# Fitting a nanobody to two helices of an hnRNP L-like protein

How do you grip a greasy patch ringed by polar and charged side chains? That is the problem posed by two helices of heterogeneous nuclear ribonucleoprotein L-like isoform X2, from *Dendronephthya gigantea*.

Target sequence: MYSLKKESNPIPNPLHDTPPSRVIHCRAVADGTKETDLIGVLQPFGKITYVALLPKIRQALVEFEDIDSAVALVRFAQGNPIVLLGRQMYVNFSKSQEIKRLLNTKISIPAPRSLKSPNI

Starting nanobody: QVQLVESGGGVVQTGDSLMLSCTVSGHISERSLMGWFRQTPRKQREFVAAIDWSGLLLIYGNSVKGRFTVSRDNAKNMVYLRMNSLKPEDTAVYFCAVLRAPRGPHITASDVDYWGQGTQVTVSS

The predicted pose of the binder on its target:
């Protein structure tokens, strides 16, 4: 008779059904946040290899070298608010194809967006 | 090597405030956290508070949220714990600590790389 394996590590935010990733999606990023602020508050969890700050939509992407670092951050955030410049920032695993697609689209459409930039 | 020396402990009354200091010497990684634990005679060391190098990541144990503030002064190599609205339940030996980032929602003594000597805080009723 086979014994079922005990659950060794609960997956953070199982109700959101987002699989672990080395890339962390940050939301509700406070206005005025700089890349150095993000690195400062997140680097204790592990080595950061990529930061993309998206201030217009108050979001960011942060990539850790190791997936275990990203998992540790998401688990920590389940019980501990991460407050940055006076506002709680929310972190979860990135749906990387979705975010990468948005970044690639903005990069690949420079002329019409560049002519419309002065309106905002 | 890393050395941590606490000061500022003492005997105070319920409702009082007290500030603990920790002098830090030796090399500590900017990815480390600095923090505080406390211990009563029959219990394991309880996490109290931690702060990252930048001062932006502040972590508090549930029993002290809203009453205690952790801070640091990197120029002086100091870490502080300001304790307000003290209760008899806060009576403990308080230890300064250097920690790795937590691997889950709870920080425990197993996350600590270096301990200070401890300083006694006694809150009388």
């Amino acid at each position: 008779m086979y014994s079922l394996k005990k659950e060794s590590n609960p997956i953070p935010n199982p109700l959101h059904d987002t699989p672990p990733s080395r890339v962390i999606h940050c939301r509700a990023v406070a206005d005025g946040t700089k890349e150095t602020d993000l690195i400062g508050v997140l680097q204790p969890f592990g080595k950061i290899t990529y930061v993309a700050l998206l201030p217009k939509i108050r979001q960011a992407l942060v990539e850790f070298e190791d997936i275990d670092s990203a998992v540790a951050l998401v688990r920590f955030a389940q019980g501990n608010p991460i407050v940055l410049l006076g506002r709680q920032m929310y972190v979860n695993f990135s749906k990387s194809q979705e975010i990468k697609r948005l970044l690639n689209t903005k990069i690949s459409i420079p002329a019409p967006r560049s002519l419309k930039s002065p309106n905002i | 090597q890393v050395q941590l020396v606490e000061s500022g402990g003492g005997v105070v009354q319920t409702g009082d405030s007290l500030m603990l200091s920790c002098t830090v010497s030796g090399h500590i990684s900017e990815r480390s956290l600095m923090g505080w634990f406390r211990q009563t005679p029959r219990k394991q060391r309880e996490f109290v508070a931690a702060i990252d190098w930048s001062g932006l990541l502040l972590i508090y144990g549930n029993s002290v949220k809203g009453r205690f503030t952790v801070s640091r002064d990197n120029a002086k190599n100091m870490v502080y714990l300001r304790m307000n609205s003290l209760k008899p339940e806060d009576t403990a030996v308080y230890f300064c600590a250097v920690l790795r980032a937590p691997r889950g929602p709870h920080i425990t003594a197993s996350d600590v790389d270096y301990w200070g000597q401890g300083t006694q805080v006694t809150v009388s009723s």

Nothing here is measured: every structure and outcome is a computer prediction. Numbering runs sequentially along each chain, without an antibody scheme. Each variant changes the template, the best nanobody so far, in its binding loops, CDR1 to CDR3.

## S54N and L57M

Q: True or false: S54N and L57M weaken predicted binding.

A: True, by a lot. In CDR2, N54 loses serine's snug fit against target G40, while M57 keeps leucine's contacts and adds target P44. Asparagine may be too bulky here.

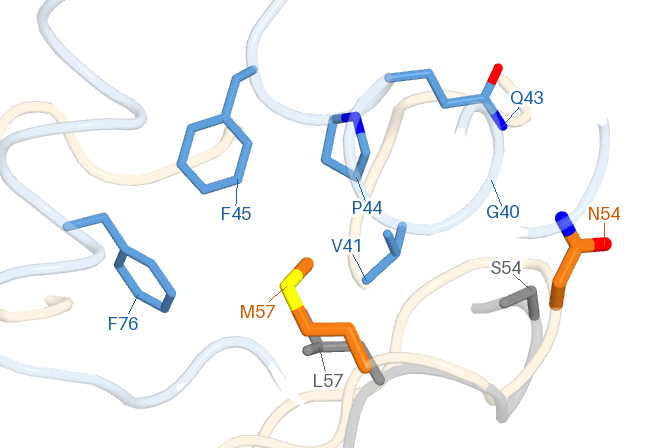
S54N and L57M near target G40, P44 and F45, with old side chains gray, new ones orange and target residues blue. Only one of the repeated predictions is pictured each time, with dashes for its possible hydrogen bonds; some don't hold up in repeat predictions, and the text doesn't count them.

## L33I and P105L

Q: What happens to predicted affinity with L33I and P105L?

A: It falls. I33 in CDR1 still meets target P44, and L105 in CDR3 adds target Q78 and G79. However, binder A101 comes away from P44, a possible cost.

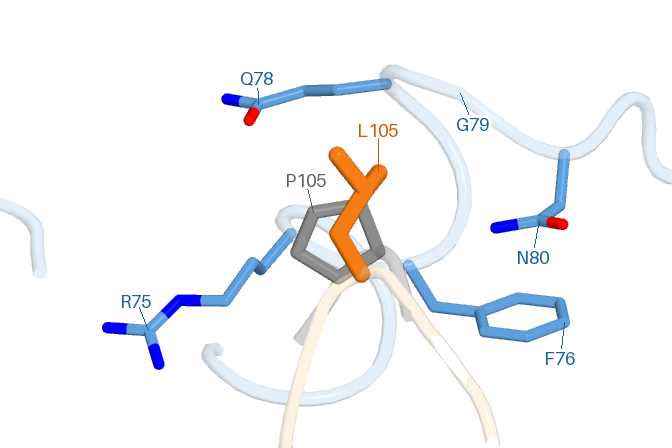
P105L beside target Q78, G79 and N80.

## S54A and L56K

Q: Evaluate the effect of S54A and L56K on predicted affinity.

A: It decreases sharply. K56 keeps leucine's contacts and forms a salt bridge with target D37, but A54 only grazes target G40. The bridge may not repay the cost of stripping water from lysine.

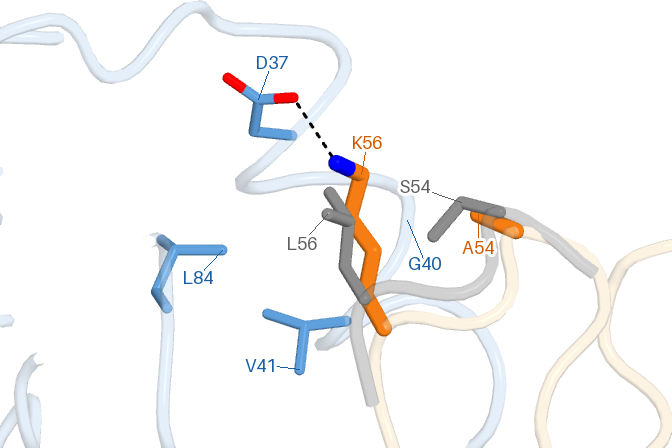
S54A and L56K near target D37, G40 and V41.

## R31K, P102N and P105L

Q: Do R31K, P102N and P105L improve predicted binding?

A: No, they make it much worse, and no reliable pose emerges. The template's P102 rests on target F45 and F76, aromatic rings that probably suit polar asparagine poorly.

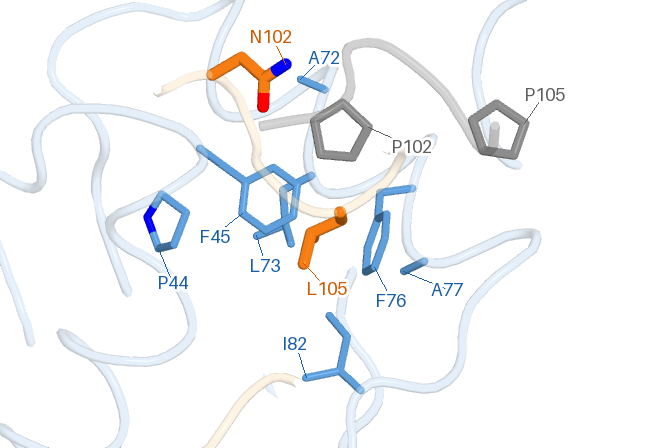
P102N and P105L, overlaid on the template's pose, near target F45 and F76.

## R31N and S54T

Q: True or false: with R31N and S54T, the nanobody is predicted to bind less well.

A: True, far less well. In CDR1, N31 keeps arginine's contact with target Q43 but loses G46, while T54 still sits against target G40. These small differences hardly explain the drop.

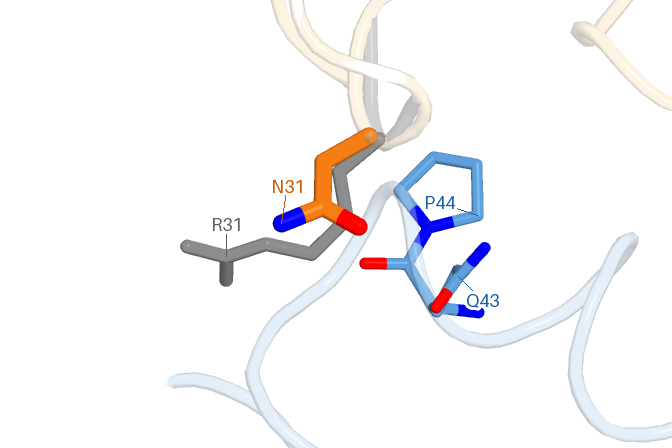
R31N near target Q43 and P44, with the old binder overlaid on the new pose.

## R31F and D52A

Q: What happens to predicted affinity when R31F and D52A are introduced?

A: It rises greatly, and this variant becomes the template. F31 lies against target Q43 and K47. A52, like the aspartate, makes little contact, but its CDR2 neighbors engage further: S54 hydrogen-bonds to the target's G40 backbone, L56 reaches G40 and L57 reaches P44. Removing an unpaired charge may let the loop settle, though F31 could also be responsible.

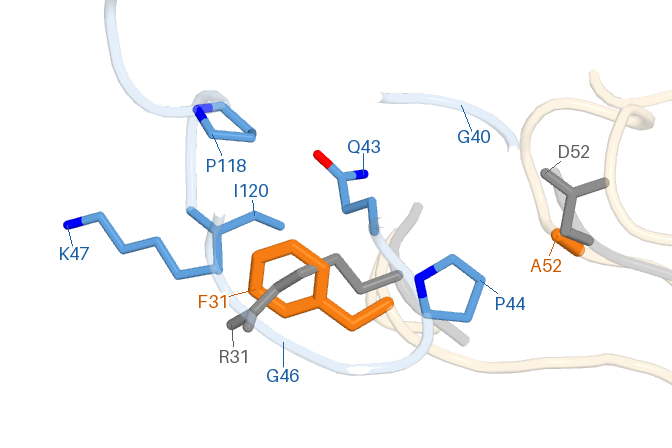
R31F and D52A near target G40, Q43, P44 and K47.

## F31N, A52N and A101P

Q: Evaluate how F31N, A52N and A101P affect modelled affinity.

A: It increases, and all three changes join the template. The pose shifts, and N31 and P101 make less contact than their predecessors. N52, however, hydrogen-bonds to target Q43 and the G40 backbone while resting on P44. Its neutral amide can donate hydrogen bonds, a plausible but unisolated source of the gain.

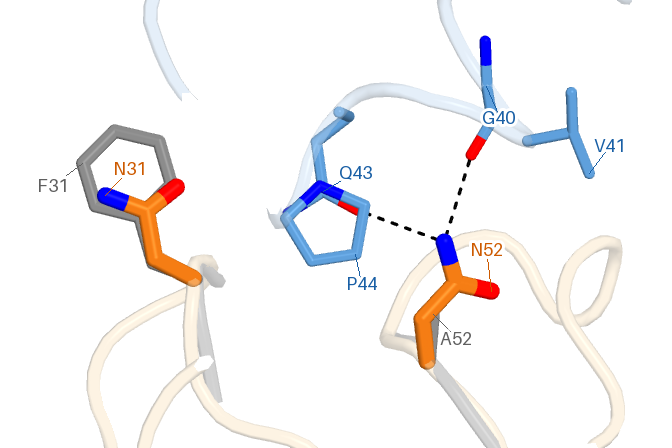
F31N and A52N near target G40, Q43 and P44, with the old binder overlaid on the new pose.

## L57K and P105L

Q: Do L57K and P105L improve modelled binding?

A: No, it is far worse, with no dependable pose. The template's L57 nestles among target V41, P44, F45 and F76, a hydrophobic cluster likely to resist a charge.

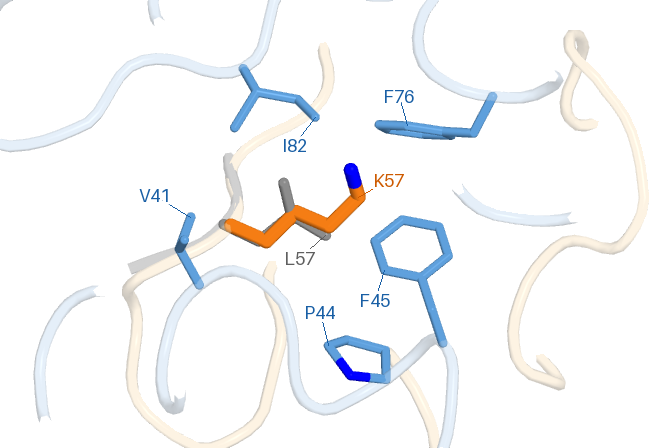
L57K, overlaid on the template's pose, among target V41, P44, F45 and F76.

## G26N, N52S and R103H

Q: True or false: G26N, N52S and R103H lower predicted affinity.

A: True, it drops. S52 loses both of asparagine's hydrogen bonds, perhaps for lack of reach. In CDR3, H103 loses arginine's bond to the target's D68 backbone. Binder position 26 stays off the interface.

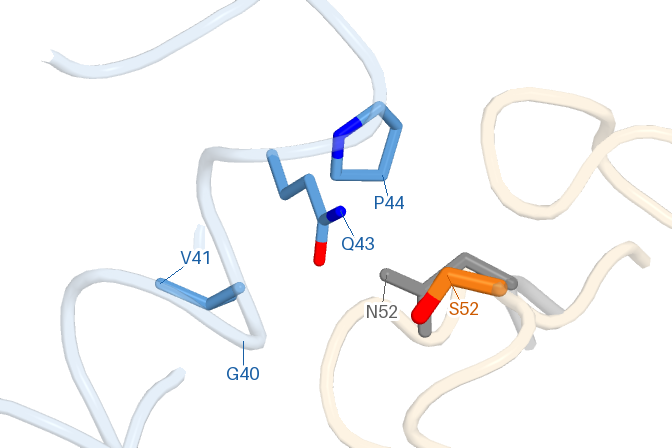
N52S beside target G40, Q43 and P44.

## I28Y, L56A and G104E

Q: What happens to computed affinity with I28Y, L56A and G104E?

A: It falls steeply, despite a new salt bridge from E104 to target R75. A56 keeps target V41 but gives up D37 and G40, suggesting that leucine's bulk matters. Binder position 28 makes no lasting contact either way.

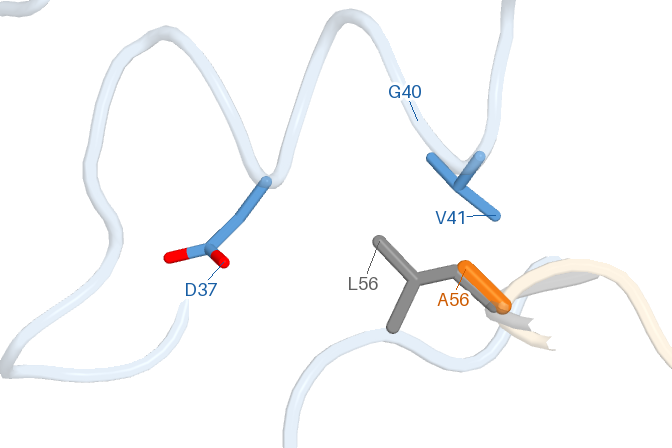
L56A beside target D37, G40 and V41.

## S54G, R103P and G104D

Q: Evaluate the effect of S54G, R103P and G104D on predicted affinity.

A: It decreases. In a shifted pose, P103 finds target P44, F45 and F76, while D104 only brushes F76. The hydrogen bonds from binder positions 54 and 103 to the target backbone vanish, which may outweigh the new packing.

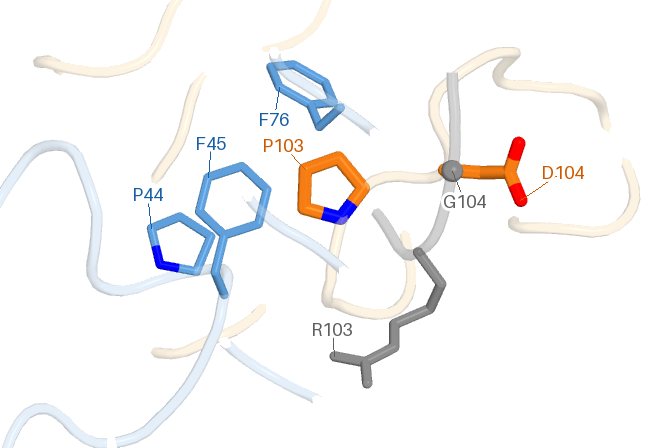
R103P and G104D near target P44, F45 and F76, with the old binder overlaid on the new pose.

## L57Y, G104M and P105A

Q: Do L57Y, G104M and P105A strengthen predicted binding?

A: No, they weaken it greatly, and the nanobody cannot be placed with confidence. Tyrosine may overfill leucine's niche by target V41 and F45, or the CDR3 changes may disturb that loop near target R75.

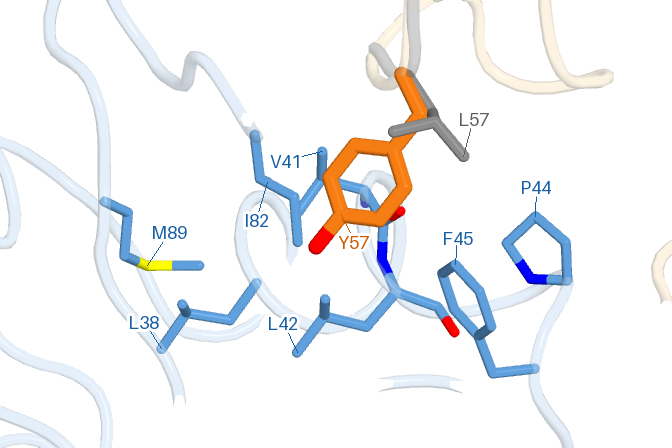
L57Y, overlaid on the template's pose, near target V41, P44 and F45.

## G26H, N52Q and W53Q

Q: True or false: with G26H, N52Q and W53Q, predicted binding falls short of the template's.

A: True, far short. Q52 keeps the bond to target G40 but loses Q43, and binder S54 lets go of G40 as the pose shifts. Glutamine's extra carbon may push CDR2 out of place. Neither H26 nor Q53 holds a steady contact.

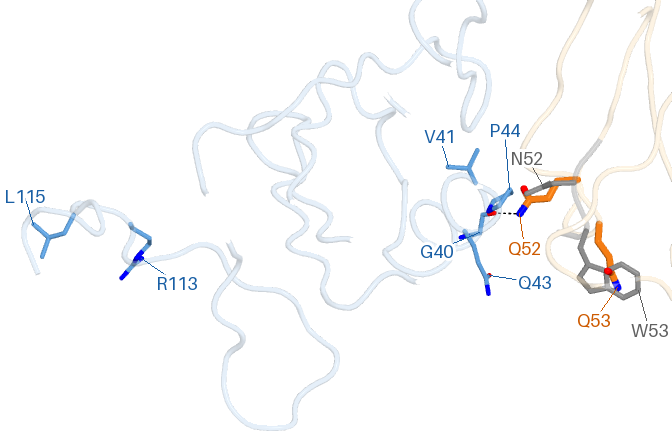
N52Q and W53Q near target G40, Q43 and P44.

## N31R, L33P and R103G

Q: What happens to modelled affinity with N31R, L33P and R103G?

A: It plunges, leaving no trustworthy pose. Glycine cannot replace arginine's reach to target D68, and proline may distort CDR1 near target P44.

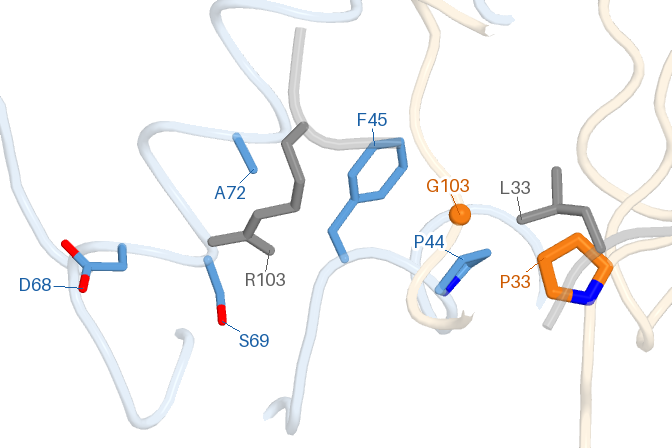
L33P and R103G, overlaid on the template's pose, near target P44, D68 and A72.

## L56E and R103K

Q: Evaluate how L56E and R103K affect computed affinity.

A: It decreases heavily. E56 brings a negative charge close to target D37, where repulsion is likely. K103 preserves arginine's charge but loses its hydrogen bond to target D68.

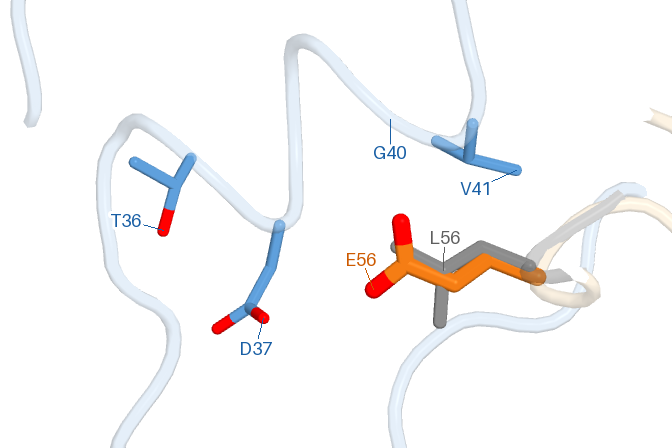
L56E beside target D37, G40 and V41.

## L56I, I59A and R103G

Q: Do L56I, I59A and R103G improve predicted binding?

A: No, it becomes much worse. I56 loses target D37 and G103 loses the bond to target D68, although A59 still meets target F76 and N80. The pose shifts and hydrogen bonds to target Q43 break, so the damage may be spread out.

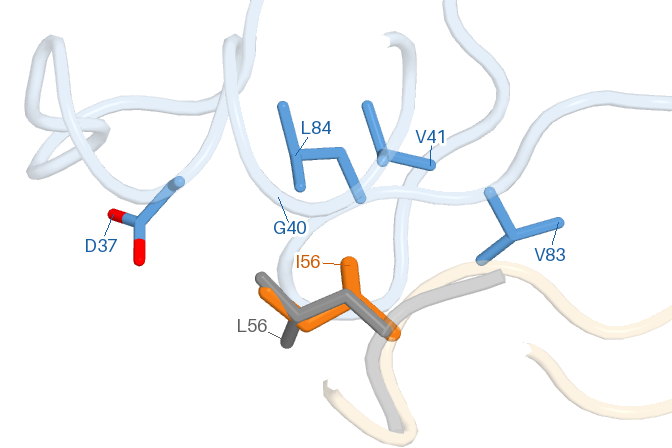
L56I beside target D37, G40 and V41.

## The final design: R31N, D52N and A101P

The best design is the template produced by F31N, A52N and A101P. It is predicted to bind far better than the starting nanobody, with a confidently modelled interface.

Final sequence: QVQLVESGGGVVQTGDSLMLSCTVSGHISENSLMGWFRQTPRKQREFVAAINWSGLLLIYGNSVKGRFTVSRDNAKNMVYLRMNSLKPEDTAVYFCAVLRPPRGPHITASDVDYWGQGTQVTVSS

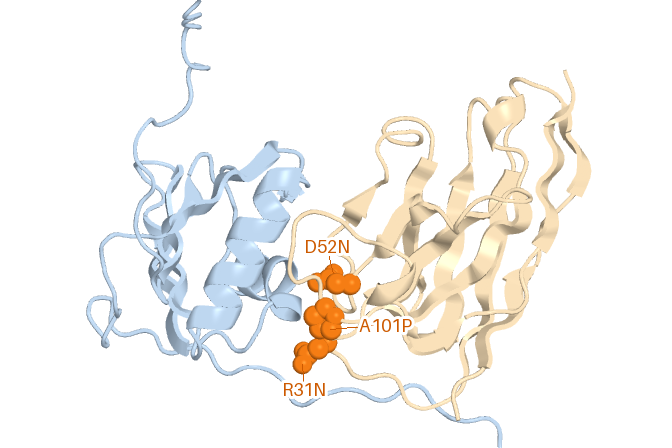
The final complex, with the target pale blue, the binder pale orange and the side chains of R31N, D52N and A101P as orange spheres.

## What this target wants

Every variant combines changes, so preferences at single positions are inferences.

The predictions favor a hydrophobic center: binder L56 against target D37, G40 and V41, and binder L57, I59 and P102 over the patch around target F45 and F76. Around it they favor closely fitted hydrogen bonds, from binder N52 to target G40 and Q43, from binder S54 to G40, and from binder R103 to the target's D68 backbone. Binder E30 and P105 add backbone hydrogen bonds to target Q43 and N80.

They argue against charging or reshaping the leucines at 56 and 57, resizing the polar side chains at 52 and 54, or replacing arginine at 103. They also discourage trading any of these for a salt bridge, since both variants that gain one are predicted to bind far worse.